Researcher: The target is ribosome-associated translation inhibitor RaiA from a Lentisphaerota bacterium: MQIEVTARHVSVNAELQARAQAKAEALLKEFPKIEHIHIVLDRERSMYVVEYAVQHKRVPIINGSDTNENMITASDNAYNKVWSQLRKHYDKLYGFHRERSTIREPNA

The starting nanobody, numbered sequentially along its chain, is: EVQLVESGGGLVQAGGSLRLSCAASGSLSSIELAGWYRQAPGKQRVVVASINSKGGTVYSNSVKGRFTISRDNAKNTVYLQMNSLKPEDTAVYYCWLEDAYDNDYWGQGTQVTVSS

Folding the sequences together gives this model.
Amino acid sequence: MQIEVTARHVSVNAELQARAQAKAEALLKEFPKIEHIHIVLDRERSMYVVEYAVQHKRVPIINGSDTNENMITASDNAYNKVWSQLRKHYDKLYGFHRERSTIREPNA
Amino acid sequence: EVQLVESGGGLVQAGGSLRLSCAASGSLSSIELAGWYRQAPGKQRVVVASINSKGGTVYSNSVKGRFTISRDNAKNTVYLQMNSLKPEDTAVYYCWLEDAYDNDYWGQGTQVTVSS
Repeated sequence: MQIEVTARHVSVNAELQARAQAKAEALLKEFPKIEHIHIVLDRERSMYVVEYAVQHKRVPIINGSDTNENMITASDNAYNKVWSQLRKHYDKLYGFHRERSTIREPNA
Repeated sequence: EVQLVESGGGLVQAGGSLRLSCAASGSLSSIELAGWYRQAPGKQRVVVASINSKGGTVYSNSVKGRFTISRDNAKNTVYLQMNSLKPEDTAVYYCWLEDAYDNDYWGQGTQVTVSS
């Protein structure tokens, strides 16, 4: 499987597992050629730690993590960090088709 | 038949430099993407640097500022200039190419060993 969710020092119910799976699936859909996504859900005392590691065929490994008192918030923040890095790399390697157009979003 | 010929690897002292070359021969019509990955003993392969047909580049954080990927389209050749080498850069380095049809080509690998 391209998606791995690991729990450390925390009980992960079916809903949390499904949410992590859905986040990983969204990355796979948006960024072709991702080879593996590993999500670690961890707890340190009263804080939750979420880590993403994304292996991609064409770009260097991308990592993102966050620590928060709320597991969902830590998960969303970690996701946004890896998403931003993936998008930056994609724009550098694949975004040149868009550079043939000089038209910007209307709000600019 | 496309063949990739890698050269430039070897043994070097920490702080030294090496320049890897990857020459493509045969009937390769275009290079859309090219790059280098490396595999250290007991580790998984990781992408080191990638370059597209317009000169856009991506580097892993561990090599950014020390390694430079470049290409010479007239020679169908991709280069990796490696400066300020560290023992942790020791690995087999593989070049790869992707053409306009998403076909992949891989080199045989060249050993880079950095002694402390």

Modeller: All structures and binding changes here come from computational prediction, not measurement.

Researcher: I51->L/E98->Q in the binder would impair recognition of the target. True?

Modeller: True, recognition is predicted to suffer. Binder I51 in CDR2 only grazes target L93, but E98 in CDR3 forms salt bridges with target K33 and R58. Glutamine has a similar size without the charge, which may be the cost. The candidate has no reliable pose, and neither mutation is isolated.

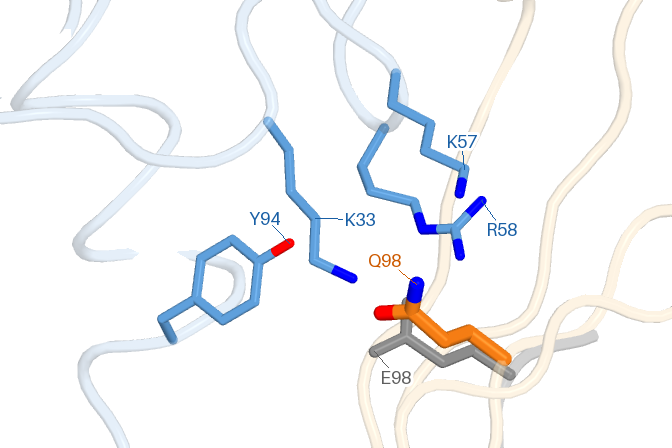
E98->Q is overlaid on the parent pose near target K33, K57, R58 and Y94, with the old side chain gray, the new one orange and target residues blue. Only one of the repeated predictions is pictured each time, with dashes for its possible hydrogen bonds; the text counts only contacts that most of the models share.

Researcher: Following S50->E/G55->T/V58->H, how does binding compare with the parent sequence?

Modeller: It is predicted to be worse. In the parent's CDR2, S50 hydrogen-bonds to the backbone of target R58, G55 makes no lasting contact, and V58 nestles against target P60, H89, K92 and L93. Larger polar side chains may fit poorly there, though the new arrangement is too uncertain to tell.

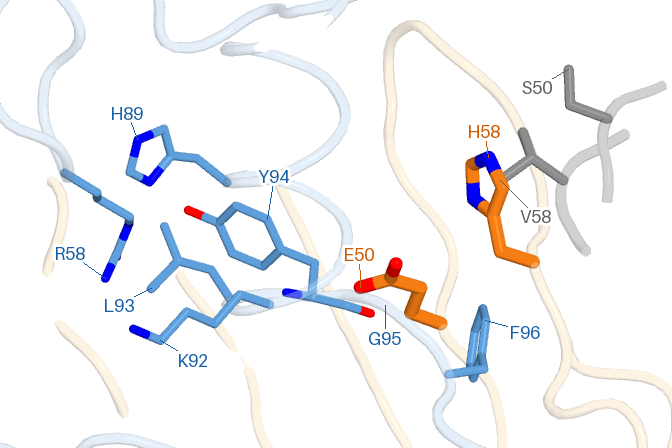
V58->H and S50->E are shown with target R58, H89, K92 and L93.

Researcher: Before I put L33->I/D102->Y/D104->G on the order sheet, does it hurt binding?

Modeller: Yes, modelled binding suffers, and no dependable pose emerges. Binder L33 in CDR1 normally rests against target R58, L93 and Y94. In CDR3, D102 pairs with target K33, and D104 with target K57 and R58. Removing two acids from beside this basic patch is a plausible cause.

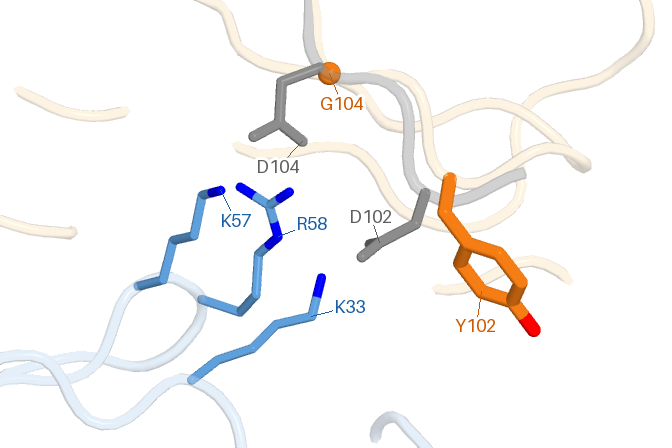
D102->Y and D104->G are overlaid on the parent pose beside target K33, K57 and R58.

Researcher: Does the Y59->H/D104->N candidate bind less well than the parent sequence?

Modeller: Yes, less well in the prediction, which cannot place it with confidence. Binder Y59 only brushes target P60, so suspicion falls on D104. Asparagine keeps roughly its shape but cannot form salt bridges with target K57 and R58.

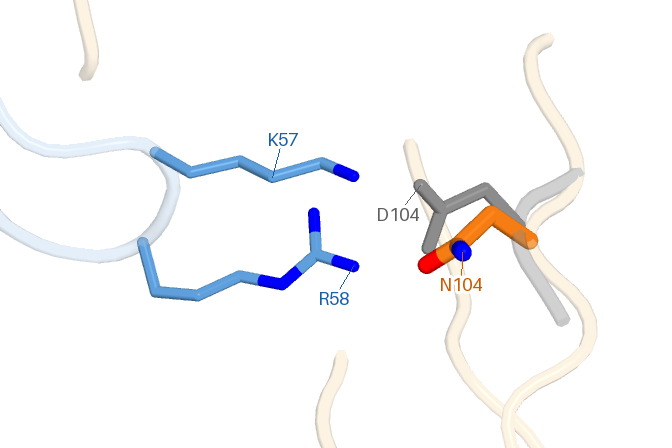
D104->N is overlaid on the parent pose beside target K57 and R58.

Researcher: Does S50->R/T57->N/Y59->L improve complementarity at the interface?

Modeller: No, computed binding worsens, and the pose is uncertain. Binder T57 and Y59 make only glancing contacts in the parent, whereas S50 bonds to the backbone of target R58 and lies against target L93. Arginine would bring bulk and positive charge next to an already positive residue, a likely mismatch.

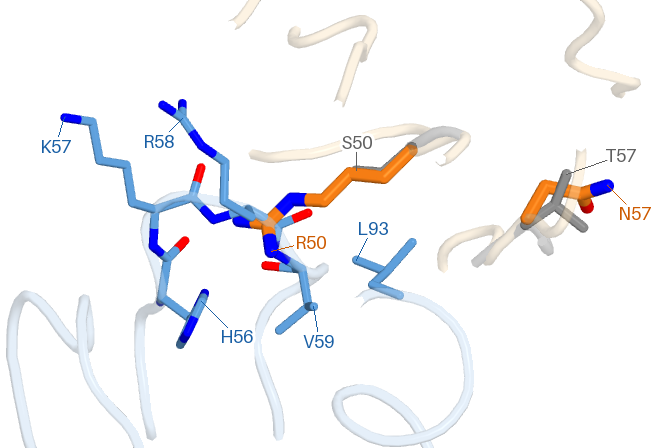
S50->R and T57->N are overlaid on the parent pose near target H56, K57, R58, V59 and L93.

Researcher: Does the N52->W/K54->L/E98->D candidate show enhanced affinity over the parent sequence?

Modeller: No, predicted affinity is diminished. Binder N52 in CDR2 hydrogen-bonds to the backbone of target K92 and L93, which bulky tryptophan is unlikely to reproduce. Binder K54 has no stable contact, and E98->D shortens an acid while keeping its charge. Without a trustworthy pose, blaming position 52 remains an inference.

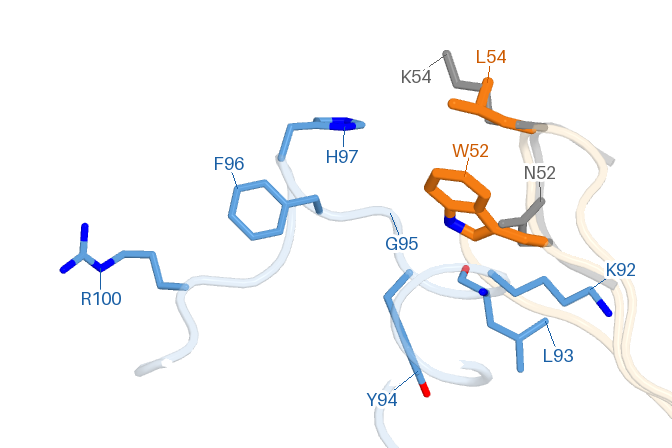
N52->W and K54->L are shown with target K92 through H97 and R100.

Researcher: D104->I would impair recognition of the target. True?

Modeller: True, recognition is expected to weaken, and this mutation alone leaves the binder without a convincing pose. Isoleucine is hydrophobic and cannot replace the salt bridges to target K57 and R58. That suggests a need for negative charge here, consistent with the glycine and asparagine candidates.

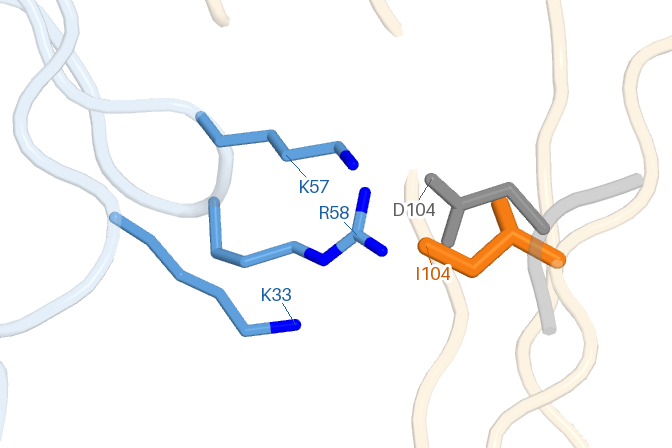
D104->I is overlaid on the parent pose near target K33, K57 and R58.

Researcher: After T57->N/E98->W, how does the binder compare with the parent sequence?

Modeller: It is predicted to bind worse. Binder T57 hardly reaches target K92, while E98->W swaps the acid that pairs with target K33 and R58 for a large neutral ring. As with glutamine, lost charge is a reasonable explanation, but the new contacts are unresolved.

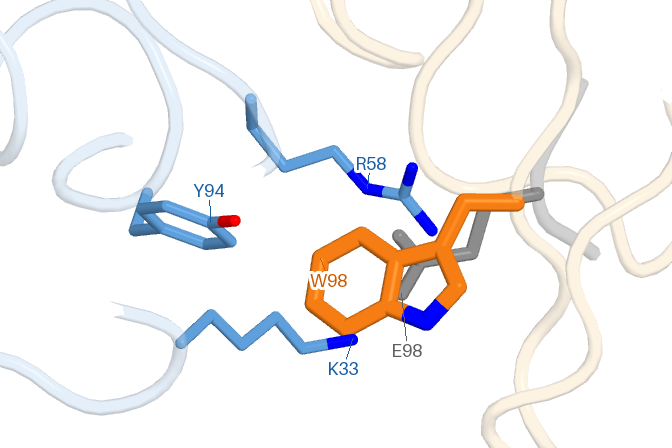
E98->W is overlaid on the parent pose near target K33, R58 and Y94.

Researcher: Before I order K54->Y, tell me: does it hurt binding?

Modeller: No, it is essentially neutral in the prediction. Binder K54 in CDR2 has no consistent partner, and tyrosine gains a contact with target H97. That extra packing apparently adds little, so the parent sequence stays as it is.

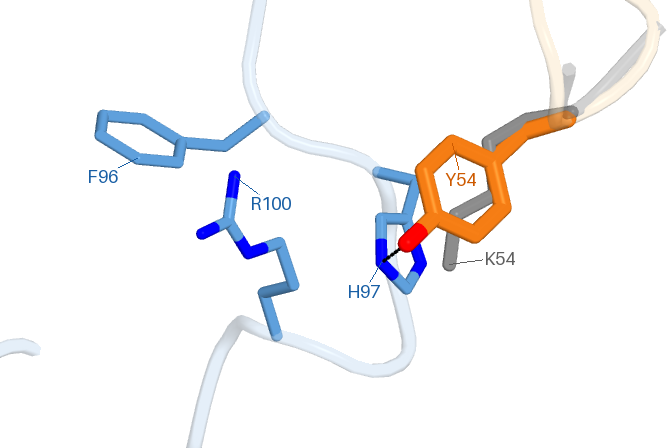
K54->Y is shown with target F96, H97 and R100.

Researcher: Does the L33->I/G56->S candidate bind less well than the parent sequence?

Modeller: No, it is modelled to bind about as well. Binder I33 keeps leucine's contact with target Y94 but loses target R58 and L93. In CDR2, where G56 only skims the surface, serine hydrogen-bonds to the backbone of target K92, and binder T57 gains a backbone hydrogen bond to that lysine. Gains and losses may cancel, and neither mutation is kept.

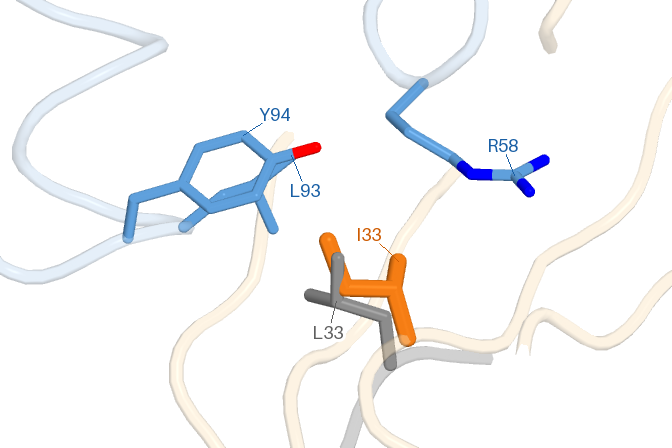
L33->I is shown with target R58, L93 and Y94.

Researcher: Does L33->Y/E98->D/D104->G make the interface more complementary?

Modeller: No, predicted binding worsens, with no settled pose. Glycine again removes the binder acid that pairs with target K57 and R58, which could be enough. The effects of a bulkier residue at binder position 33 and a shorter acid at 98 cannot be separated from that.

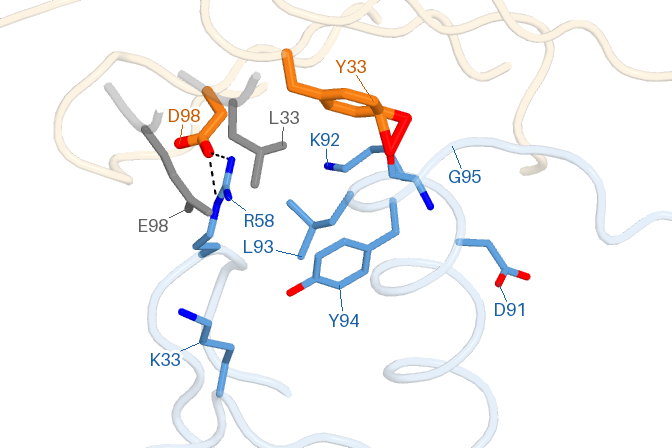
L33->Y and E98->D are shown with target K33, R58 and D91 through G95.

Researcher: Does T57->A give higher affinity than the parent sequence?

Modeller: Yes, predicted affinity rises, and this candidate becomes the parent sequence. Both threonine and alanine at this CDR2 position only graze target K92, so the contacts do not explain the gain.

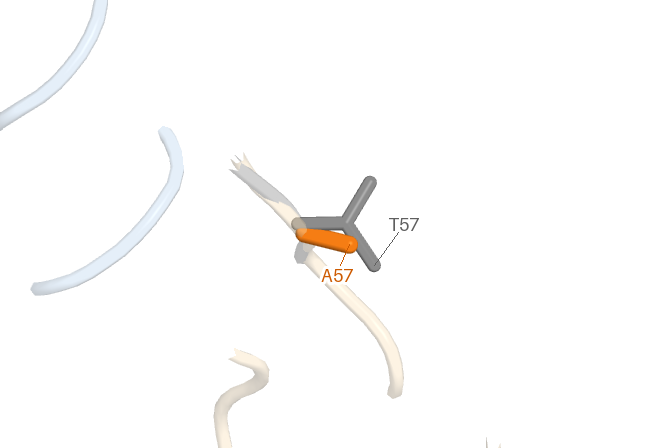
T57->A is shown with the earlier binder overlaid on the new pose and no target residue close enough to draw.

Researcher: L33->V/S50->T/A57->G would impair recognition. True?

Modeller: True, according to the prediction, although much is preserved. Binder V33 still meets target L93 and Y94, and T50 keeps serine's contacts. Binder G57 gains a backbone hydrogen bond to target K92, and binder E98 a hydrogen bond to target Y94, but binder N52 loses its bond to the backbone of target L93. That loss may matter, though the contacts give no clear verdict.

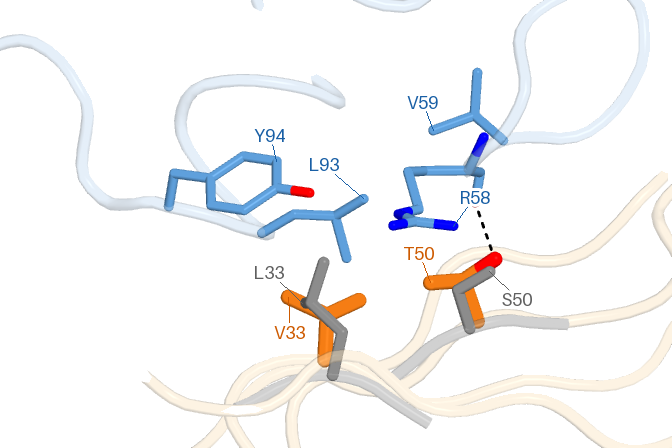
S50->T and L33->V are shown with target R58, V59, L93 and Y94.

Researcher: Following V58->F/E98->Q/D102->E, how does binding compare with the parent sequence?

Modeller: It is predicted to be far worse, with no credible pose. Phenylalanine may be too large for valine's place among target P60, H89, K92 and L93. The binder also loses its charge at 98 and lengthens the acid at 102 that pairs with target K33, so several causes could combine.

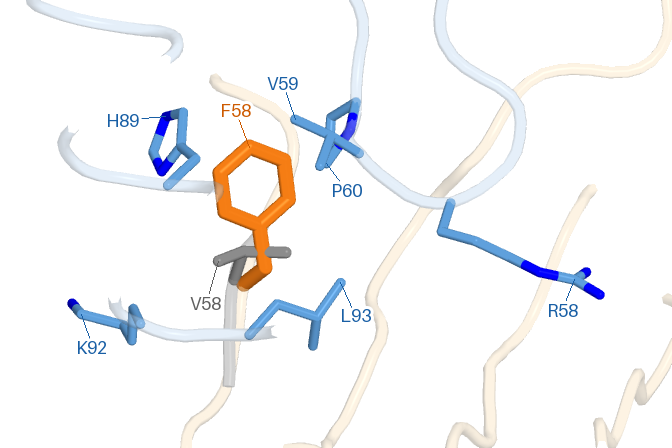
V58->F is overlaid on the parent pose near target P60, H89, K92 and L93.

Researcher: Before L97->Y/E98->D/D104->E goes on the order sheet, does it hurt binding?

Modeller: No, it is predicted to help, and all three CDR3 mutations join the parent sequence. Binder position 97 has no persistent contact before or after. Binder D98 keeps the salt bridge to target R58 but gives up target K33, while binder E104 still bridges target K57 and R58. Both charges survive, and the altered reach may suit the patch better, but no single mutation can take the credit.

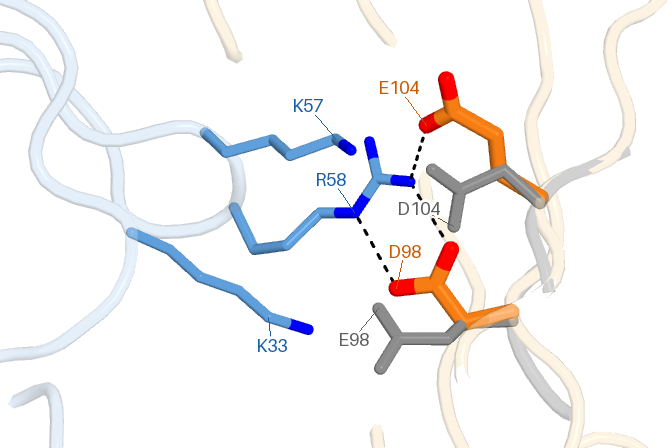
D104->E and E98->D are shown with target K33, K57 and R58.

Researcher: Does the N52->Q/V58->W/Y59->H candidate bind less well than the parent sequence?

Modeller: Yes, far less well in the prediction, and its placement is unreliable. Glutamine may overshoot asparagine's hydrogen bonds to the backbone of target K92 and L93, and tryptophan may crowd the site that binder V58 fills. Binder Y59 has little contact to lose.

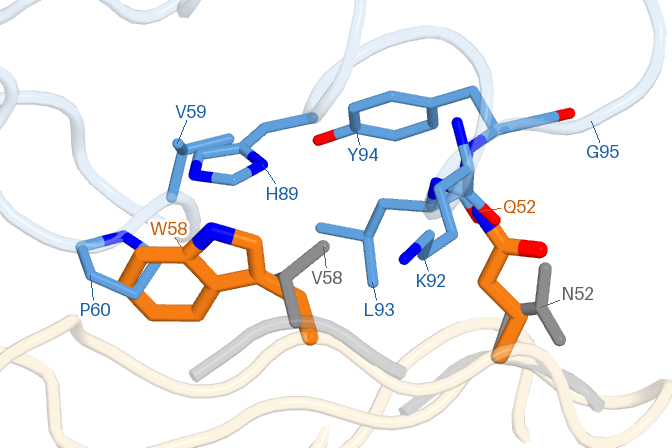
V58->W and N52->Q are overlaid on the parent pose near target P60, H89, K92, L93 and Y94.

Researcher: Does G56->D/Y101->S improve complementarity with the target?

Modeller: Yes, computed binding improves, and both mutations are carried forward. Where glycine only brushes the target, binder D56 lies against target K92, and binder A57 gains a backbone hydrogen bond to the same residue. An acid plausibly suits that lysine, although no salt bridge is predicted. Binder position 101 in CDR3 makes no lasting contact either way, but could contribute indirectly.

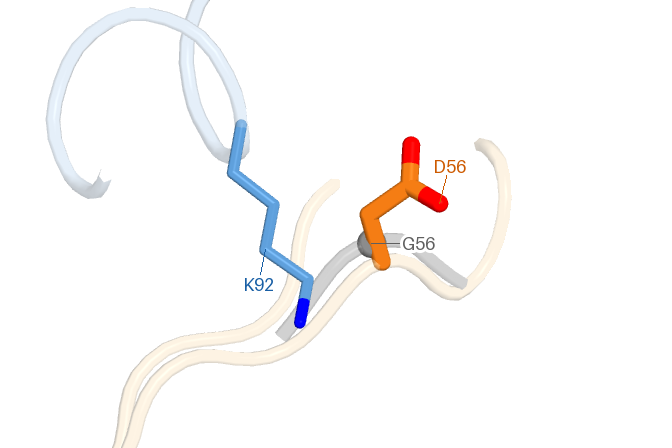
G56->D is shown with target K92.

Researcher: Does the L33->I/D56->S/V58->I candidate show enhanced affinity over the parent sequence?

Modeller: No, expected affinity is diminished. Binder I33 loses contact with target R58. Binder S56 stays against target K92 and bonds to its backbone, but lacks the charge, while binder I58 adds target V59 to valine's contacts. The lost packing or charge may outweigh these additions.

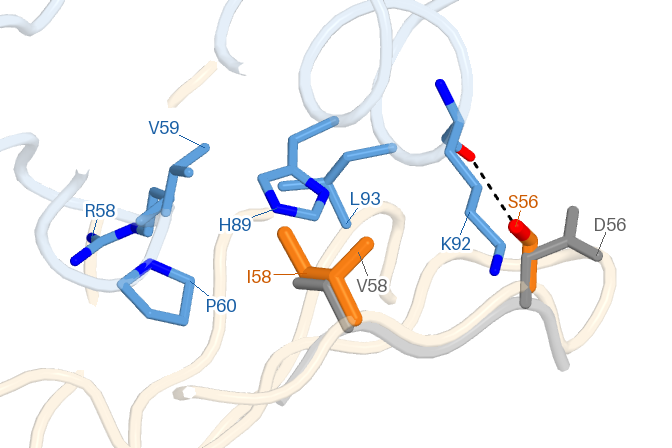
V58->I and D56->S are shown with target R58, V59, P60, H89, K92 and L93.

Researcher: Which design comes out best overall?

Modeller: The one carrying G56->D/T57->A/L97->Y/E98->D/Y101->S/D104->E. It is predicted to bind far better than the starting nanobody, with moderate confidence in the modelled interface. Its sequence is: EVQLVESGGGLVQAGGSLRLSCAASGSLSSIELAGWYRQAPGKQRVVVASINSKGDAVYSNSVKGRFTISRDNAKNTVYLQMNSLKPEDTAVYYCWYDDASDNEYWGQGTQVTVSS

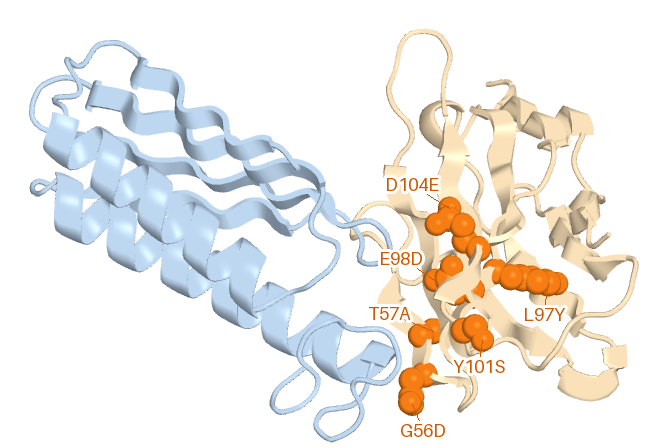
The whole final complex is shown with the target pale blue, the binder pale orange and side chains that differ from the start as orange spheres.

Researcher: What does this target want from a binder?

Modeller: The predictions favor CDR3 acids facing the target's basic loop residues: binder D98 with target R58, binder D102 with target K33, and binder E104 with target K57 and R58. Every candidate that removes the charge at binder position 98 or 104 fares worse, though only 104 is changed alone.

They also favor compact side chains across the neighbouring loop and helix. Binder S50 and N52 hydrogen-bond to the target backbone, while binder D56 and A57 engage target K92. Binder L33 and V58 supply aliphatic packing around target L93, supported by binder V47, S60 and W96 along target residues 58 to 60.

The changes to avoid appear to be neutralizing those acids and adding bulk at binder positions 50, 52 or 58, although the case against bulk rests on combined mutations. An extra contact or hydrogen bond does not by itself ensure better predicted binding.